Designing a nanobody against an EF0163 family protein

The surface this nanobody covers on its target, an EF0163 family protein from Enterococcus faecalis, is assembled from helices, strands and loops, and mixes nonpolar side chains with polar and charged ones. All structures and outcomes here come from computed predictions of the interface, and none from measurement.

The target sequence is: TDFSLSESDSKAFSEERTRDTVSETTETSVKEMKVNNKELLQSFGEAYANYSSINDRNEKLKKLMTAECIKKNGIDVKTAVQLSSEGNVETVYQSGDNKYAVILTCKQSGRTIRVLLLASVKDGKISEMTYNTIKQEY

The starting nanobody is: QVQLVEYGGGSVQAGGYLRLSCVASGSTISDFNFGWYRQAPGKERELVASITYDEETNYADSVKGRFTISRDNAKNTVYLQMNSLKPEDTAVYYCAAFDPLPFIPMYWGQGTQVTVSS

A model of the two together, with the target as the first chain:
């Protein structure tokens, strides 16, 4: 907290009112952003798990991602391939400031798979994303 | 950690043929699906052909009937046979692997140049 409002501690009444208002507004805004980000990741996981075609999936994902993330993950490539998926978001974990992990389960072509999505959020959009298969235990 | 390396690019005259190979290391390819993508200068990357772990194939309309994707799991290799090549096929060709999220590549190769002169 090296911050900057602090460099001017001599104005107690104005600072208190400003600090209280700014602190409360800032904390409320941060809290709202954290809640909205979990809803974003829930929606992101739902779009990954539930779709009627690859193009359908990608159109839903584009709305939730930054332009750079879209290109990096090939979401902007259209295809005539018809694949569908049904699945569930099991859990959304926050692993850090603006960093999340999503566990989802999908059924594709009769196979059930579990996937770990690791994502970063910037300005209300998924800005980075990688994924791994969660191997079943034997 | 899987690594993909493309081989077989080069220069040919229109009407010619080339066979590209995508050799994987670091894991067996049995459970992976693969796609060949290409990117011409100034254009966006496009999917050319794909093959699933159980050998179901798909092709872009622009290459259907001319290109054939195949896989050899014992050699850890995926192939793209390109026949009746046209100048429009000039591009860098990339191999990509994905599982379990279809058409969201987990691994990309570095690419190989294909140049078709008229």
């Amino acid at each position: 907290t090296d911050f900057s409002l602090s460099e001017s501690d001599s104005k107690a009444f104005s600072e208190e009112r400003t600090r209280d208002t700014v602190s409360e507004t800032t904390e409320t805004s941060v809290k709202e952003m954290k809640v909205n980000n979990k809803e974003l990741l829930q929606s992101f996981g739902e779009a990954y798990a539930n779709y009627s075609s690859i193009n359908d999936r990608n159109e839903k994902l584009k709305k939730l991602m930054t332009a750079e993330c879209i290109k990096k993950n090939g979401i902007d490539v259209k295809t005539a391939v018809q694949l569908s998926s049904e699945g569930n978001v099991e859990t959304v974990y926050q692993s850090g400031d603006n960093k999340y992990a999503v566990i989802l389960t999908c059924k594709q072509s009769g196979r059930t798979i579990r996937v770990l999505l690791l994502a970063s959020v910037k300005d209300g959009k998924i800005s980075e994303m990688t994924y791994n298969t969660i191997k079943q235990e034997y | 950690q899987v690594q993909l390396v493309e081989y077989g690019g080069g220069s040919v005259q229109a009407g010619g043929y080339l066979r590209l190979s995508c050799v994987a290391s670091g894991s067996t390819i049995s459970d992976f699906n693969f796609g060949w993508y290409r990117q011409a200068p100034g254009k966006e990357r496009e999917l050319v052909a794909s093959i699933t772990y159980d050998e179901e194939t798909n092709y872009a309309d622009s290459v259907k009937g001319r290109f054939t994707i195949s896989r050899d799991n014992a050699k850890n290799t995926v192939y793209l046979q390109m026949n009746s090549l046209k100048p429009e096929d000039t591009a860098v060709y990339y191999c990509a692997a994905f599982d379990p999220l279809p058409f969201i590549p987990m691994y990309w190769g570095q690419g190989t140049q294909v140049t078709v002169s008229s």

Residues are numbered sequentially along each chain, without an antibody numbering scheme. Each step mutates the parent sequence, meaning the best binder so far, and is compared with it.

Is the Leu101Phe and Ile104Ser variant, altered in the CDR3 loop, an improvement over the parent sequence?

Result: No, it is predicted to be a large step backward. In the parent, Leu101 rests on target Tyr48, Val115 and Tyr131, and Ile104 on target Tyr48, Arg57, Ile75 and Tyr131. The variant cannot be placed reliably. Phenylalanine may crowd this largely nonpolar patch, or serine may leave it uncovered.

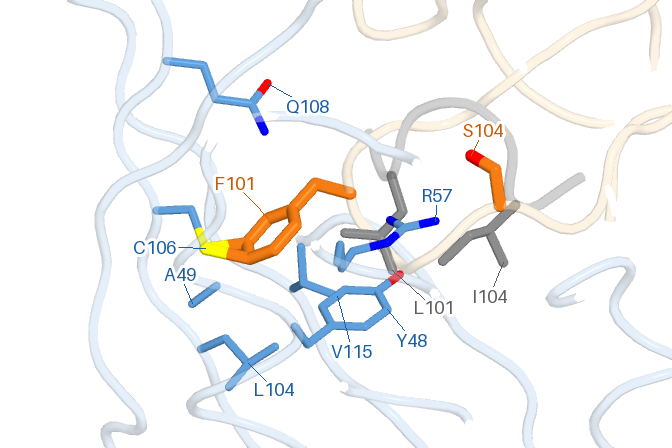
Leu101Phe and Ile104Ser near target Tyr48, Arg57 and Val115, with old side chains gray, new ones orange and target residues blue. Each close-up shows one of several predicted models, with close polar atoms joined by dashes; a bond that most other predictions lack is treated as absent in the text.

How do Pro100Ala and Leu101Arg, both in CDR3, alter the interaction with the target?

Result: The predicted interaction is greatly diminished. Pro100 normally lies against target Ile113, Val115, Tyr131 and Thr133, and no dependable binding mode remains. Alanine relaxes proline's constraint on the loop, while arginine brings a charge into leucine's nonpolar site, which is probably costly.

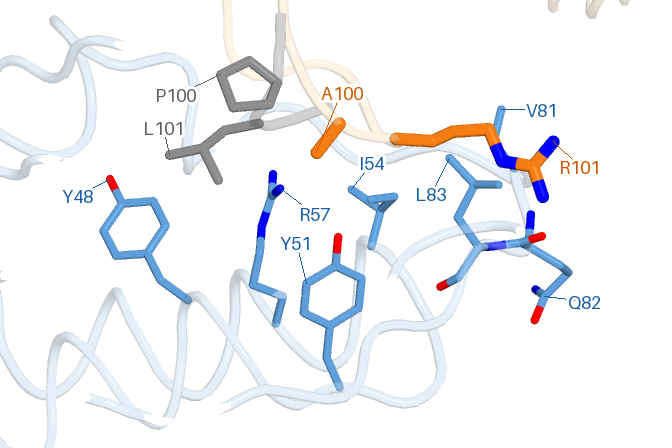
Pro100Ala and Leu101Arg laid onto the parent's pose, with target Tyr48, Ile54 and Arg57.

Asp99Val with Pro105Leu in CDR3: good idea or bad idea for binding?

Result: Bad idea; predicted binding drops sharply. The parent's Asp99 forms a salt bridge with target Arg111, whereas Pro105 only grazes target Asn73 and Tyr131. Valine cannot pair with a charge, and losing proline may reshape the loop, though the variant's placement is too uncertain to tell.

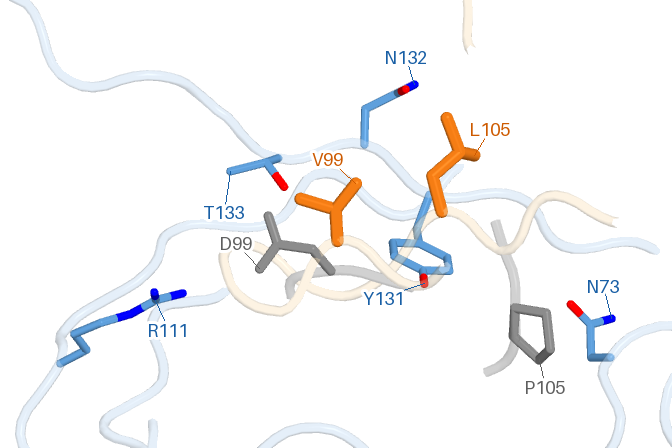
Asp99Val and Pro105Leu laid onto the parent's pose, with target Asn73, Arg111 and Tyr131.

Do Leu101Pro and Pro102Asp in CDR3 improve on the parent sequence?

Result: No, the prediction is far worse. Pro102 nestles against target Ile54 and Leu83, and its backbone hydrogen bonds to target Arg57. The variant finds no convincing fit. Aspartate likely suits those oily neighbors poorly, and moving the proline one position may bend the backbone differently.

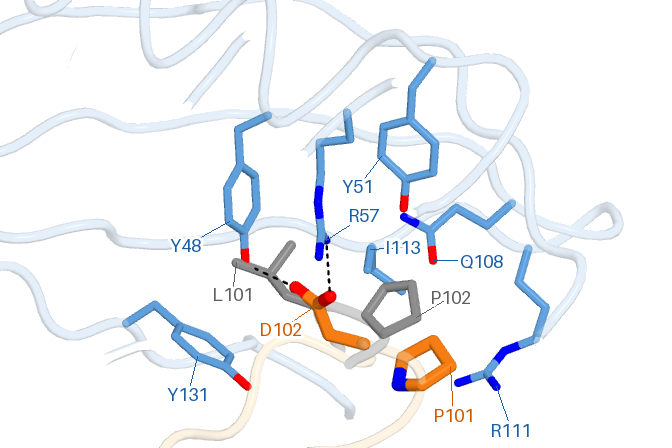
Leu101Pro and Pro102Asp with target Tyr48, Arg57 and Tyr131.

What do Pro100Ser and Ile104Asp do to the interaction?

Result: The modelled interaction is diminished. Two nonpolar residues that touch target Tyr131 become polar, and the binder's position becomes uncertain. Burying aspartate's charge where isoleucine meets target Tyr48 and Ile75 is a plausible penalty, but this step cannot separate the two mutations.

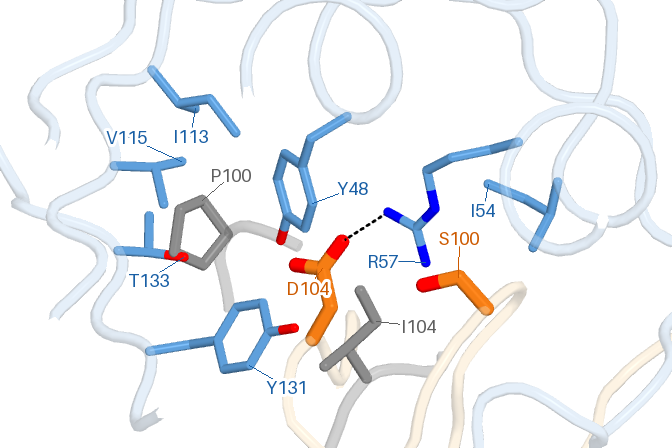
Pro100Ser and Ile104Asp with target Tyr48, Ile113 and Tyr131.

Asn58Phe in CDR2 with Phe103Tyr in CDR3: good idea or bad idea?

Result: Good idea, predicted affinity rises. Asn58 touches target Val81, while Phe58 covers both Ala80 and Val81, small nonpolar residues that should suit a ring. Tyr103 keeps phenylalanine's contacts with target Ile54 and Val81 and gains a hydrogen bond to target Arg57, through its backbone rather than its new hydroxyl. Either mutation could be responsible, and both enter the parent sequence.

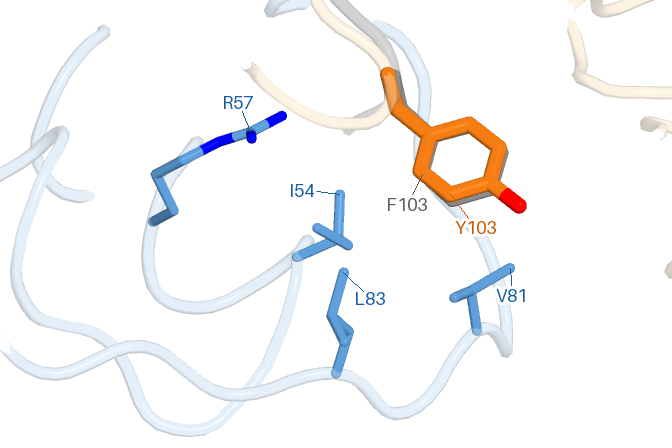
Phe103Tyr with target Ile54, Arg57, Val81 and Leu83.

Is the Leu101Arg and Tyr103Gln variant an improvement over this new parent?

Result: No, it is a major predicted setback. Leu101's packing on target Tyr48, Val115 and Tyr131 and Tyr103's on target Ile54 and Val81 give way to an unreliable arrangement. Both mutations put polar groups where nonpolar surfaces meet, which probably explains the loss.

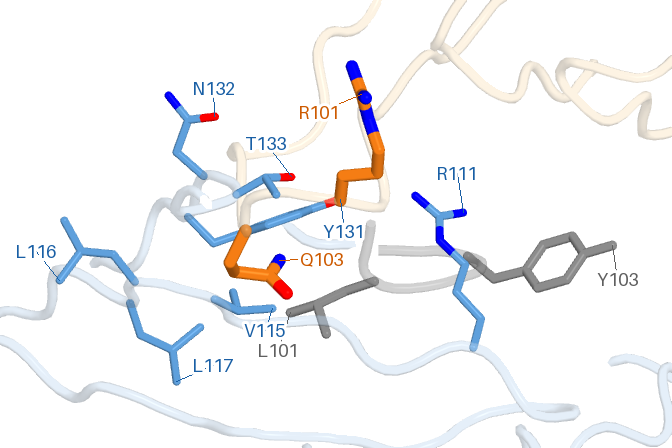
Leu101Arg and Tyr103Gln laid onto the parent's pose, with target Arg111, Val115 and Tyr131.

How do Pro102Met and Tyr103Leu change the interaction?

Result: The computed interaction is much weaker. In the parent, both residues press on target Ile54, with Pro102 also reaching target Leu83 and Gln108. The replacements are hydrophobic, yet no trustworthy complex emerges. This suggests that the site needs proline's rigidity, tyrosine's flat ring, or both.

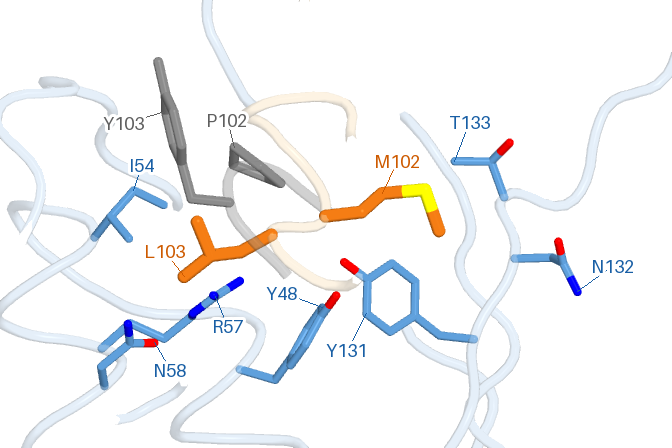
Pro102Met and Tyr103Leu with target Tyr48, Ile54 and Arg57.

Phe58Gly with Tyr103Ala: a good or a bad move for binding?

Result: A bad move; expected binding falls steeply. Both parent rings lean on target Val81, and without them the binder has no well-defined position. Glycine and alanine are presumably too small to cover that surface.

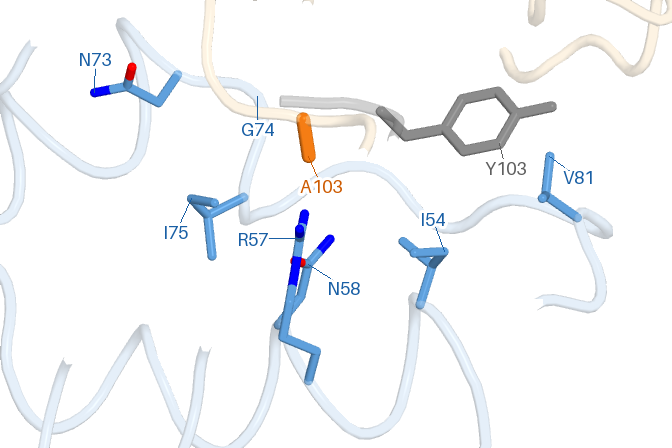
Tyr103Ala with target Ile54, Arg57 and Val81.

Does the Pro100Ser and Leu101Val variant improve on the parent sequence?

Result: Yes, it is a predicted improvement. Ser100 keeps only target Ile113 among proline's packing partners. Val101 still meets target Tyr48, Val115 and Tyr131, although it lacks the backbone hydrogen bond to Tyr131 that Leu101 makes in the parent. Meanwhile, binder Asp99 gains packing and a hydrogen bond with that same tyrosine, so smaller residues may let the loop settle differently. Both mutations are carried forward. Since serine is acceptable here, Ile104Asp looks the likelier cause of the earlier loss with Pro100Ser.

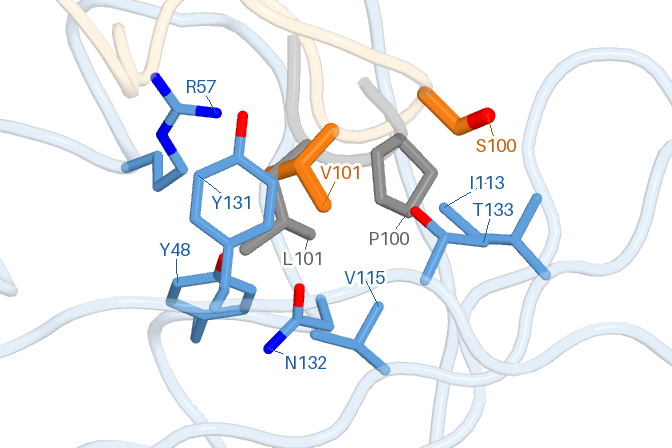
Pro100Ser and Leu101Val with target Tyr48, Ile113, Val115 and Tyr131.

What effect do Phe58Tyr and Ser100Gly have on the interaction?

Result: The predicted interaction is enhanced. Tyr58 stays on target Val81 and adds hydrogen bonds to target Thr79 and the backbone of Ala80, as a hydroxyl can beside a loop with exposed polar groups. Gly100 gives up serine's packing and merely brushes target Gln108, Ile113 and Thr133. The new bonds are an appealing explanation, but glycine's flexibility may also contribute. Both mutations join the parent sequence.

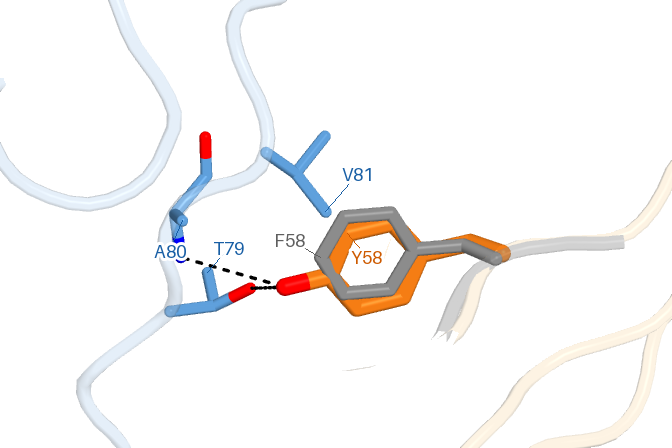
Phe58Tyr with target Thr79, Ala80 and Val81.

Phe98Leu with Tyr103Trp, both in CDR3: good idea or bad idea?

Result: Bad idea; modelled binding drops a long way. Phe98 hardly reaches target Tyr131, though it could support the loop itself. Tryptophan may be too bulky for tyrosine's place against target Ile54 and Val81. With no reliable structure for the variant, the contacts cannot settle this.

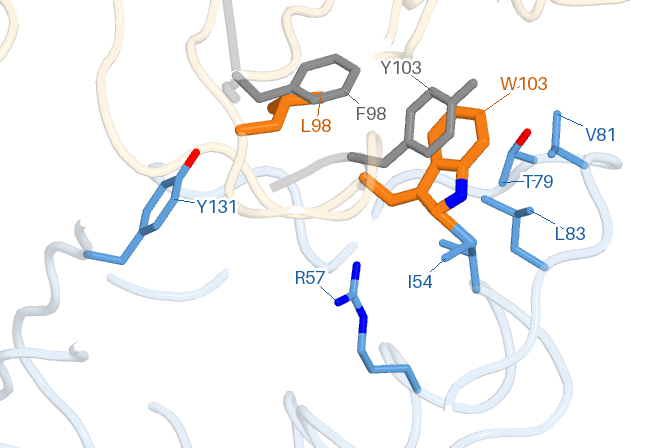
Phe98Leu and Tyr103Trp with target Ile54, Val81 and Tyr131.

Is the Tyr103Phe and Ile104Leu variant better than the parent sequence?

Result: No, it is predicted to be far worse. Phe103 retains tyrosine's packing and its backbone bond to target Arg57. Leu104 keeps target Tyr48, Ile75 and Tyr131 but trades Arg57 for Met129. Elsewhere, binder Tyr58 loses its hydrogen bond to target Ala80, binder Asp99 loses one to target Tyr131, and binder Pro102 leaves target Ile54. Even conservative mutations, it seems, can shift the fit across the interface.

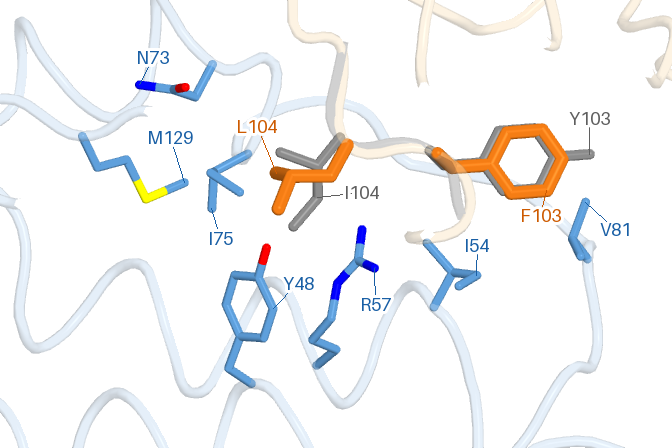
Tyr103Phe and Ile104Leu with target Ile54, Arg57, Ile75 and Met129.

How do Gly100Ala and Val101Arg alter the interaction?

Result: The predicted interaction is severely diminished. Valine's fit against target Tyr48, Val115 and Tyr131 is replaced by no credible binding mode. Every variant with Arg101 has fared badly, which suggests that this patch rejects a long, charged side chain, although each also carries a second mutation.

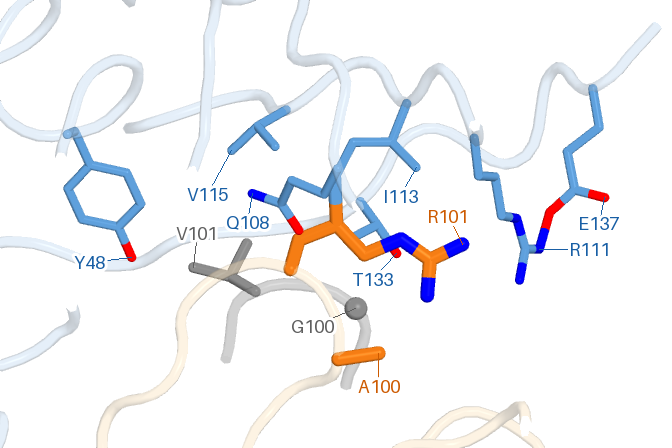
Gly100Ala and Val101Arg with target Tyr48, Ile113 and Val115.

Tyr103Arg with Pro105Ile: good or bad for binding?

Result: Bad; predicted binding falls heavily. Tyr103 covers target Ile54 and Val81, while Pro105 just skims target Lys72, Asn73 and Gly74. The variant's placement is unresolved. Arginine may be unwelcome on a nonpolar surface near target Arg57, and isoleucine may disturb a turn that proline holds.

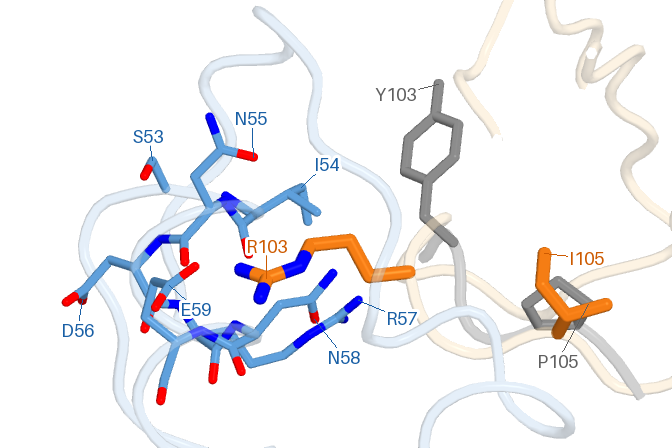
Tyr103Arg and Pro105Ile laid onto the parent's pose, with target Ile54, Asp56 and Arg57.

The best design overall carries Asn58Tyr, Pro100Gly, Leu101Val and Phe103Tyr. Its interface is modelled with confidence, and it is predicted to bind far better than the starting nanobody.

Its sequence is: QVQLVEYGGGSVQAGGYLRLSCVASGSTISDFNFGWYRQAPGKERELVASITYDEETYYADSVKGRFTISRDNAKNTVYLQMNSLKPEDTAVYYCAAFDGVPYIPMYWGQGTQVTVSS

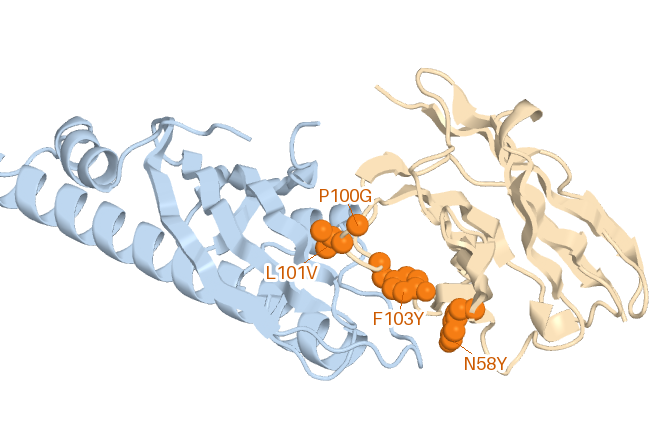
The final complex, with the target pale blue, the binder pale orange and side chains that differ from the start as orange spheres.

The predictions favor a binder whose CDR3 positions 101 to 104 form a closely fitted, largely nonpolar core. That means a compact aliphatic residue such as valine at 101 against target Tyr48, Val115 and Tyr131, proline at 102 and tyrosine at 103 over target Ile54, and isoleucine at 104 against target Tyr48 and Ile75. Backbone hydrogen bonds tie this stretch to target Arg57 and Tyr131.

Around that core, they favor a small residue at binder position 100, Asp99 bonding to target Tyr131 and Thr133, and Tyr58 engaging the target loop from Thr79 to Val81. Unmutated binder residues also take part: Met106 rests on target Tyr131, and in the framework Tyr37 touches target Val77, Arg45 pairs with target Asp76, and Trp108 bonds to the backbone of target Lys72.

The predictions argue against charges at 101 to 104, removing the rings at 58 and 103, replacing the prolines at 102 and 105, and assuming that similar hydrophobic residues are interchangeable. Because every step changes two residues, these preferences are better supported as combinations than as rules for single positions.